Scientist: The target is a bacterial HicB family antitoxin from a type II toxin-antitoxin system: MKVTSYFEGTYPNITRWLTHGWIEIGEDEYSESFIRALDEGGMVWEGESSYKTIDQALQDLEAGLEAIIEDFGI

The starting antibody Fv has heavy (HC) and light (LC) chains, each numbered sequentially: VH: EVQLVQSGAEVKKPGESLKISCKGSGYNFNYGFLGWVRQMPGEGLEWLGIIYPGLSATKYSPSFQGQVTISVDKSINTAYLHWSSLKASDTAMYFCARDPYHEYGDYPRRRDSGPWGQGTLVTVSS VL: EIQMTQSPSTLSASVGDRVTITCRASQSIRKNLAWYQQKPGKAPKLLIYKASRLQSGVPSRFSASGSGTEFTLTISGLQPDDFATYYCQQIPPTPWAFGQGTKVEIK

Colleague: All structures and binding effects here are computed, not measured.

Scientist: The first candidate is HC p.Tyr31Leu/p.Gly105Tyr. HC Tyr31 hydrogen-bonds to target Glu40 and rests against it and Gly41; HC Gly105 has no steady contact. Does this weaken or strengthen the grip?

Colleague: It greatly strengthens the predicted grip and becomes the running best. HC Leu31 keeps the packing without the hydrogen bond, HC Tyr105 meets target Tyr30 and Met43, and HC Tyr101 gains target Met43 and Glu46. The new ring plausibly covers unused surface, though neither mutation is tested alone.

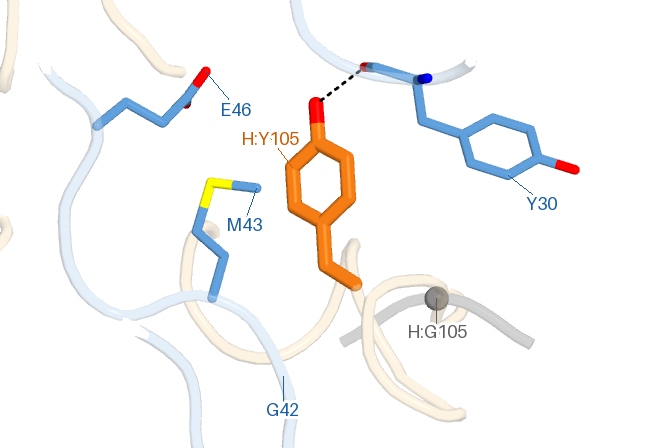
HC p.Gly105Tyr, old residue gray and new orange, with target Tyr30 and Met43 in blue. These views use one predicted model apiece and draw its polar contacts as dashes; some don't hold up in repeat predictions, and the text doesn't count them.

Scientist: HC His102 hydrogen-bonds to target Asp39 and touches Gly41, Gly42 and Val44; LC Asn32 has no stable partner. Gain, loss or no change from HC p.His102Tyr/LC p.Asn32Tyr?

Colleague: A large predicted loss. HC Tyr102 still bonds to target Asp39. LC Tyr32 bonds to target Glu46's backbone, but LC Arg53 loses its salt bridge to that glutamate. The bigger rings may displace neighbouring contacts.

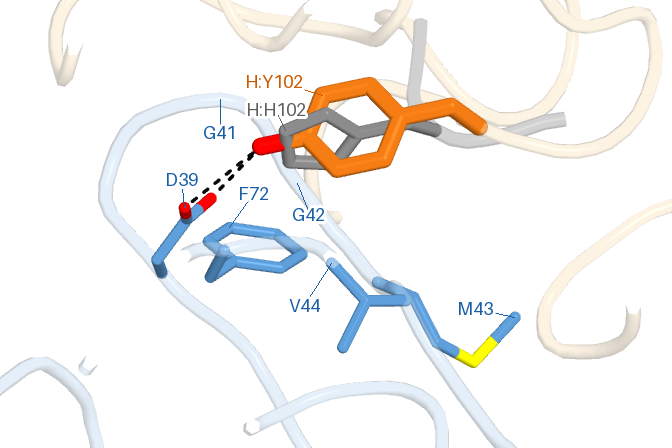
HC p.His102Tyr with target Asp39, Gly41 and Val44.

Scientist: What's the likely effect of HC p.His102Arg/LC p.Pro95Ser, replacing that histidine at target Asp39 and a proline without steady contact?

Colleague: Likely a large loss in binding. HC Arg102 forms a salt bridge with target Asp39 and LC Ser95 stays unengaged, while HC Ile50 loses target Asp71 and HC Lys59 its bridge to target Glu70. Matching charge apparently isn't enough.

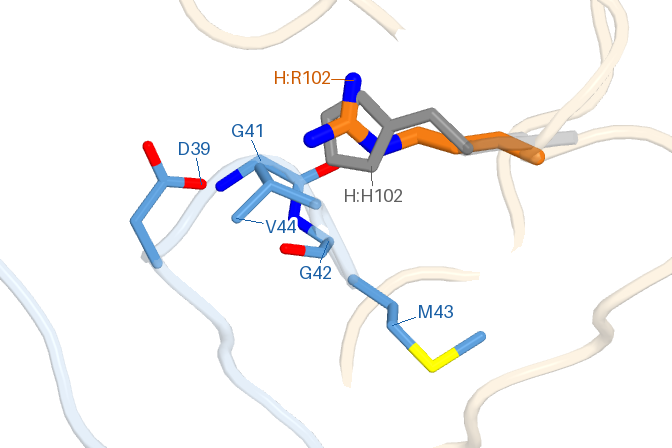
HC p.His102Arg near target Asp39, with the old binder overlaid on the new pose.

Scientist: HC Leu31 lies against target Glu40 and Gly41, with HC His102 on the same loop. Is HC p.Leu31Ile/p.His102Arg likely to make the binder stickier?

Colleague: No, it is predicted to be far less sticky. HC Ile31 keeps those contacts, and HC Arg102 again pairs with target Asp39. The contacts don't explain the loss, though arginine is the shared suspect.

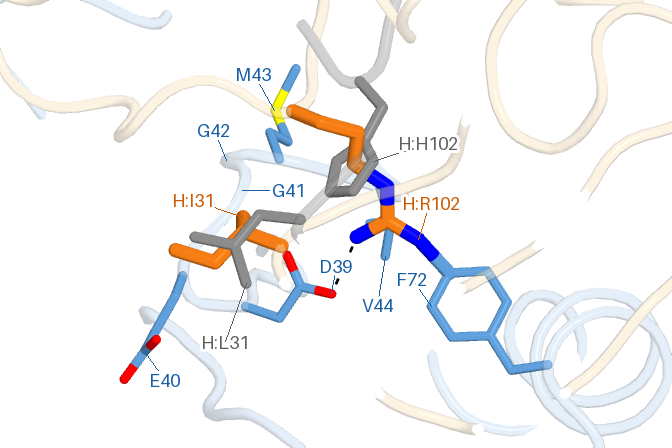
HC p.Leu31Ile/p.His102Arg with target Asp39, Glu40 and Gly41.

Scientist: HC Phe33 touches target Asp71 and Phe72; HC Tyr107 has no lasting contact. Does HC p.Phe33Val/p.Tyr107Pro improve recognition?

Colleague: Yes, predicted recognition improves, making this the running best. HC Val33 retains target Phe72, which HC Ala57 now also touches. HC Pro107 meets target Tyr30, and HC Glu103 bonds backbone to backbone with target Met43. Proline may stiffen its loop, or the smaller valine may allow closer seating.

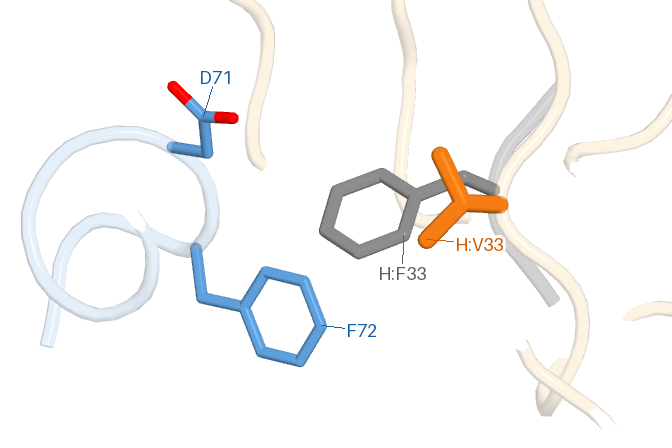
HC p.Phe33Val with target Asp71 and Phe72.

Scientist: HC Tyr105 now rests on target Tyr30 and Ser31, while HC Pro108 grazes that Tyr30. Does HC p.Tyr105Val/p.Pro108Phe weaken or strengthen the grip?

Colleague: It weakens the modelled grip. HC Val105 touches target Tyr30, Ser31 and Met43, and HC Phe108 still only grazes. Valine may cover this patch less fully than a ring.

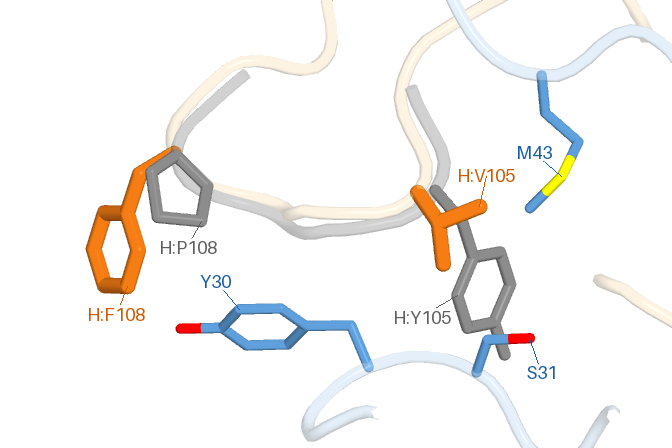
HC p.Tyr105Val/p.Pro108Phe with target Tyr30, Ser31 and Met43.

Scientist: HC His102 bonds to target Asp39, and LC Arg53 forms a salt bridge with target Glu46. Gain, loss or no change from HC p.His102Tyr/LC p.Arg53Ser?

Colleague: A predicted loss. HC Tyr102 keeps the bond, but LC Ser53 has no steady partner, and HC Tyr101 loses some contact with target Glu46. A short, neutral serine probably cannot replace arginine beside that acid.

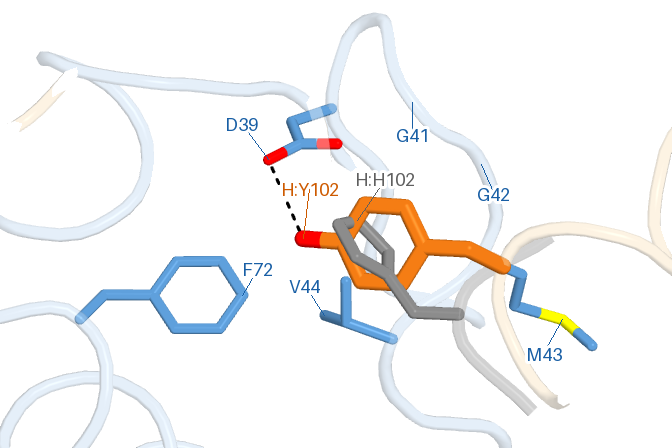
HC p.His102Tyr with target Asp39, Gly41 and Val44.

Scientist: HC Tyr101 lies along target Met43 through Glu46, hydrogen-bonding to the latter; HC Glu103 bonds to target Met43's backbone. What's the likely effect of HC p.Tyr101Ile/p.Glu103Asn?

Colleague: A large loss in binding is expected. The binder cannot be placed reliably, so its new contacts are unknown. Branched isoleucine may fit the target's strand less well than a flat ring.

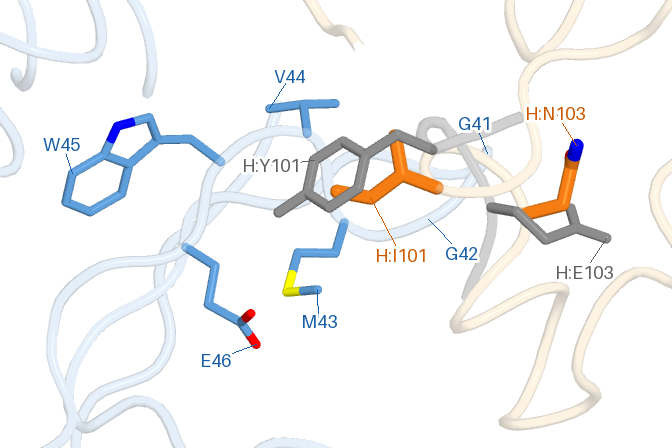
HC p.Tyr101Ile/p.Glu103Asn with target Met43 through Glu46.

Scientist: HC Ala57 touches target Phe72, and HC Tyr105 target Tyr30 and Ser31. Is HC p.Ala57Tyr/p.Tyr105Lys likely to make the binder stickier?

Colleague: No, far less sticky by prediction. The arrangement is too uncertain to read contacts from. Crowding near target Phe72 and losing the HC Tyr105 ring are both possible causes.

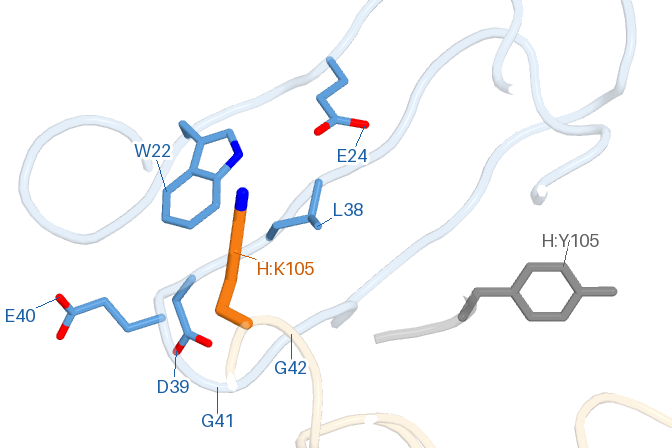
HC p.Tyr105Lys overlaid on the earlier design's pose, with target Trp22, Glu24 and Leu38.

Scientist: HC Ile50 sits against target Asp71, and LC Arg30 bridges target Glu48 and Asp60. Does HC p.Ile50Leu/LC p.Arg30Asn improve recognition?

Colleague: No, predicted recognition worsens sharply. Neither replacement holds a contact, and HC Tyr105 leaves target Tyr30 and Ser31. Removing a positive charge between two acids probably contributes.

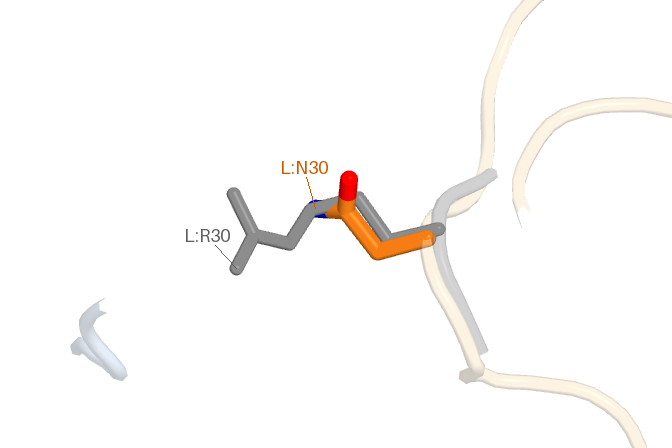
LC p.Arg30Asn, with the old binder overlaid on the new pose and no target residue near enough to draw.

Scientist: HC Tyr101 follows target Met43 through Glu46, and HC Tyr105 covers target Tyr30 and Ser31. Does HC p.Tyr101Arg/p.Tyr105Gly weaken or strengthen the grip?

Colleague: It greatly weakens the computed grip. HC Arg101 pairs with target Asp71 instead, and HC Gly105 has no stable contact. Salt bridges appear elsewhere too, but seemingly cannot repay the lost aromatic packing.

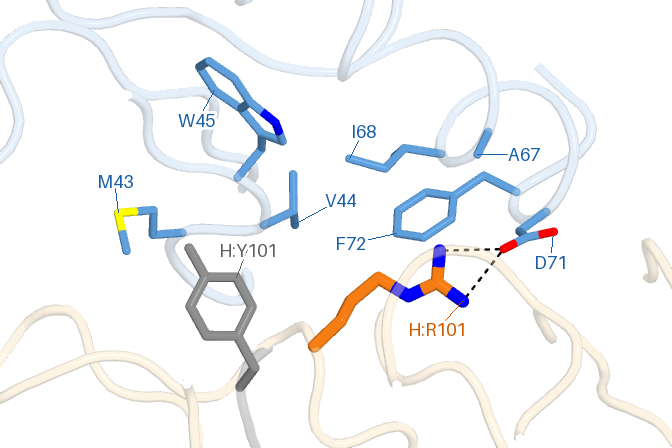
HC p.Tyr101Arg with target Met43, Val44, Trp45 and Asp71.

Scientist: HC Leu31 touches target Glu40; HC Tyr52 hydrogen-bonds to target Asp39 and leans on Phe72. Gain, loss or no change from HC p.Leu31Lys/p.Tyr52Phe?

Colleague: A large predicted loss. HC Lys31 adds a salt bridge to target Glu40, while HC Phe52 touches target His20 and Phe72 without the hydrogen bond. HC Ala57, HC Glu103 and HC Tyr105 lose contacts, suggesting the binder sits differently.

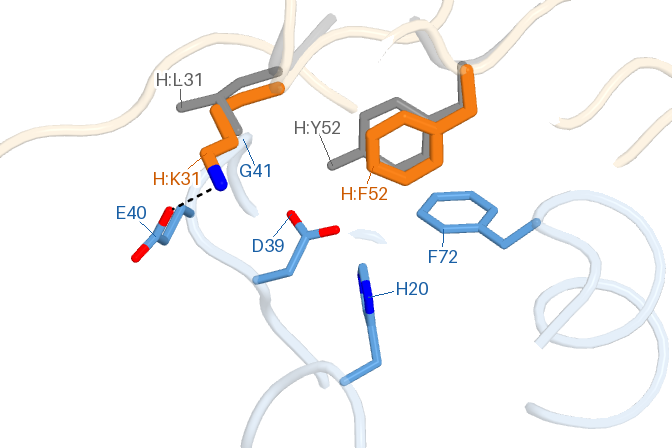
HC p.Leu31Lys/p.Tyr52Phe with target His20, Asp39, Glu40 and Phe72.

Scientist: HC Tyr52 contacts target Asp39 and Phe72, while LC Lys50 just brushes target Glu46. What's the likely effect of HC p.Tyr52Trp/LC p.Lys50Arg?

Colleague: A large loss in predicted binding. LC Arg50 forms a salt bridge with target Glu46, and HC Trp52 trades target Asp39 for His20. HC Ala57 loses target Phe72, perhaps displaced by tryptophan's bulk.

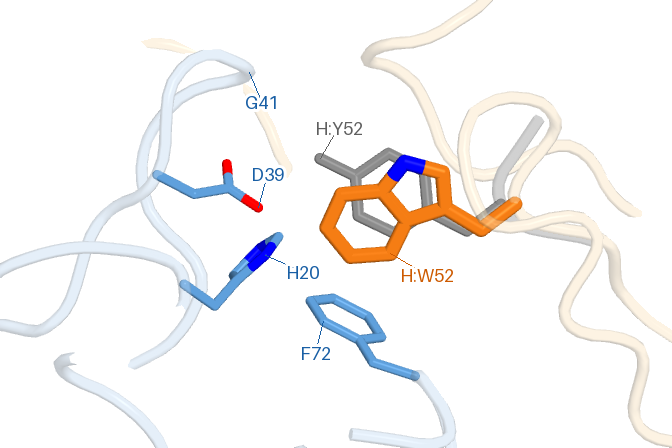
HC p.Tyr52Trp with target His20, Asp39 and Phe72.

Scientist: HC p.Tyr52Arg/p.Asp106Gly replaces that tyrosine at target Asp39 and Phe72, plus an aspartate touching target Tyr30. Is the binder likely to be stickier?

Colleague: No, it is expected to be much less sticky. HC Arg52 pairs with target Asp39 and keeps Phe72, but HC Gly106 hardly reaches target Tyr30. Glycine may loosen its loop, where HC Tyr101 and HC Tyr105 both lose some contact.

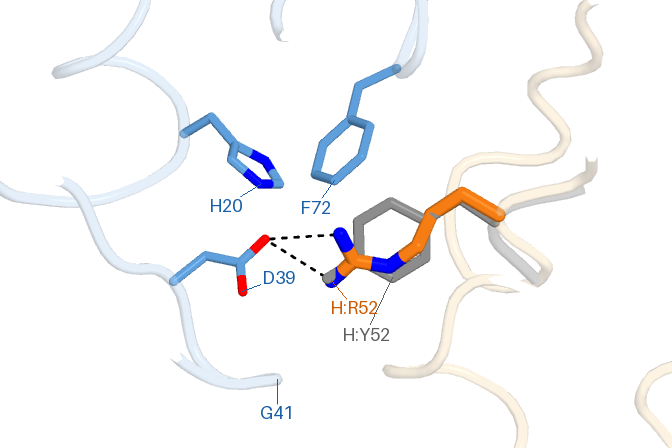
HC p.Tyr52Arg with target Asp39 and Phe72.

Scientist: Besides packing, HC Tyr52 hydrogen-bonds to target Asp39, and HC Tyr101 to target Glu46. Does HC p.Tyr52Val/p.Tyr101Phe improve recognition?

Colleague: No, predicted recognition is about the same, so the running best stays. HC Val52 keeps target Phe72, and HC Phe101 still lies along target Met43 through Glu46. Both hydroxyls appear dispensable, so losing the bond to target Asp39 seems insufficient to explain the other results at HC position 52.

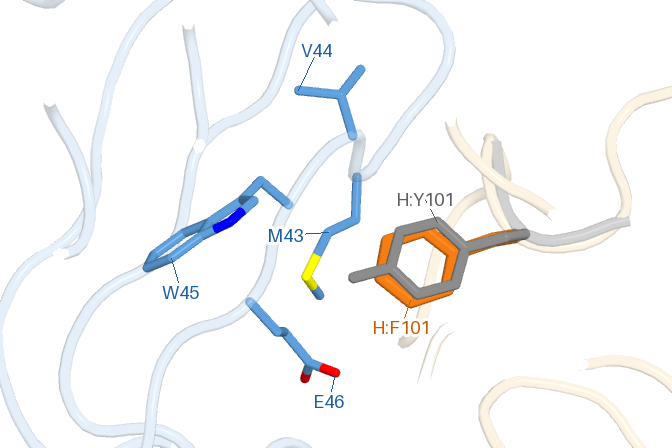
HC p.Tyr101Phe with target Met43, Val44, Trp45 and Glu46.

Scientist: Which design is best overall?

Colleague: The one carrying HC p.Tyr31Leu/p.Phe33Val/p.Gly105Tyr/p.Tyr107Pro, predicted to bind far better than the start, with a confidently modelled interface: VH: EVQLVQSGAEVKKPGESLKISCKGSGYNFNLGVLGWVRQMPGEGLEWLGIIYPGLSATKYSPSFQGQVTISVDKSINTAYLHWSSLKASDTAMYFCARDPYHEYYDPPRRRDSGPWGQGTLVTVSS VL: EIQMTQSPSTLSASVGDRVTITCRASQSIRKNLAWYQQKPGKAPKLLIYKASRLQSGVPSRFSASGSGTEFTLTISGLQPDDFATYYCQQIPPTPWAFGQGTKVEIK

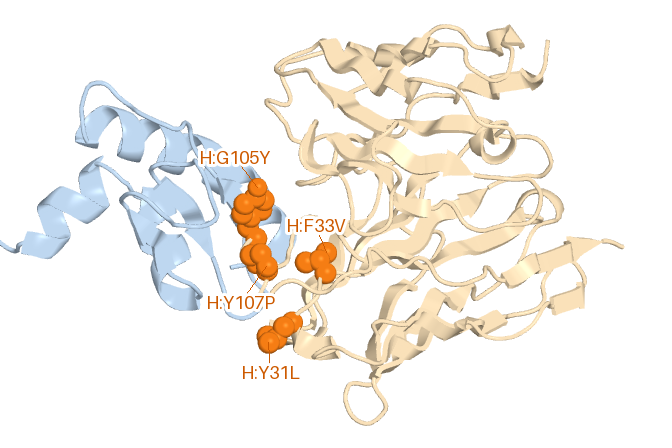
The final complex, target pale blue and binder pale orange, with mutated side chains as orange spheres.

Scientist: What does this target want from a binder?

Colleague: The predictions favor well-fitted packing: tyrosine or phenylalanine at HC 101 along target Met43 through Glu46, and HC Tyr105 with HC Pro107 against target Tyr30. Around target Phe72 they favor compact HC Val33 and HC Ala57, with tyrosine at HC 52 or valine as a tolerated substitute. They also favor keeping HC His102 at target Asp39, LC Arg30 at target Glu48 and Asp60, LC Arg53 at target Glu46, and HC Ile50 at target Asp71.

They argue against enlarging HC His102, removing the rings at HC 101 and 105, or adding positive charge merely because the target is acidic. Since the mutations come in pairs, each single-position preference remains an inference.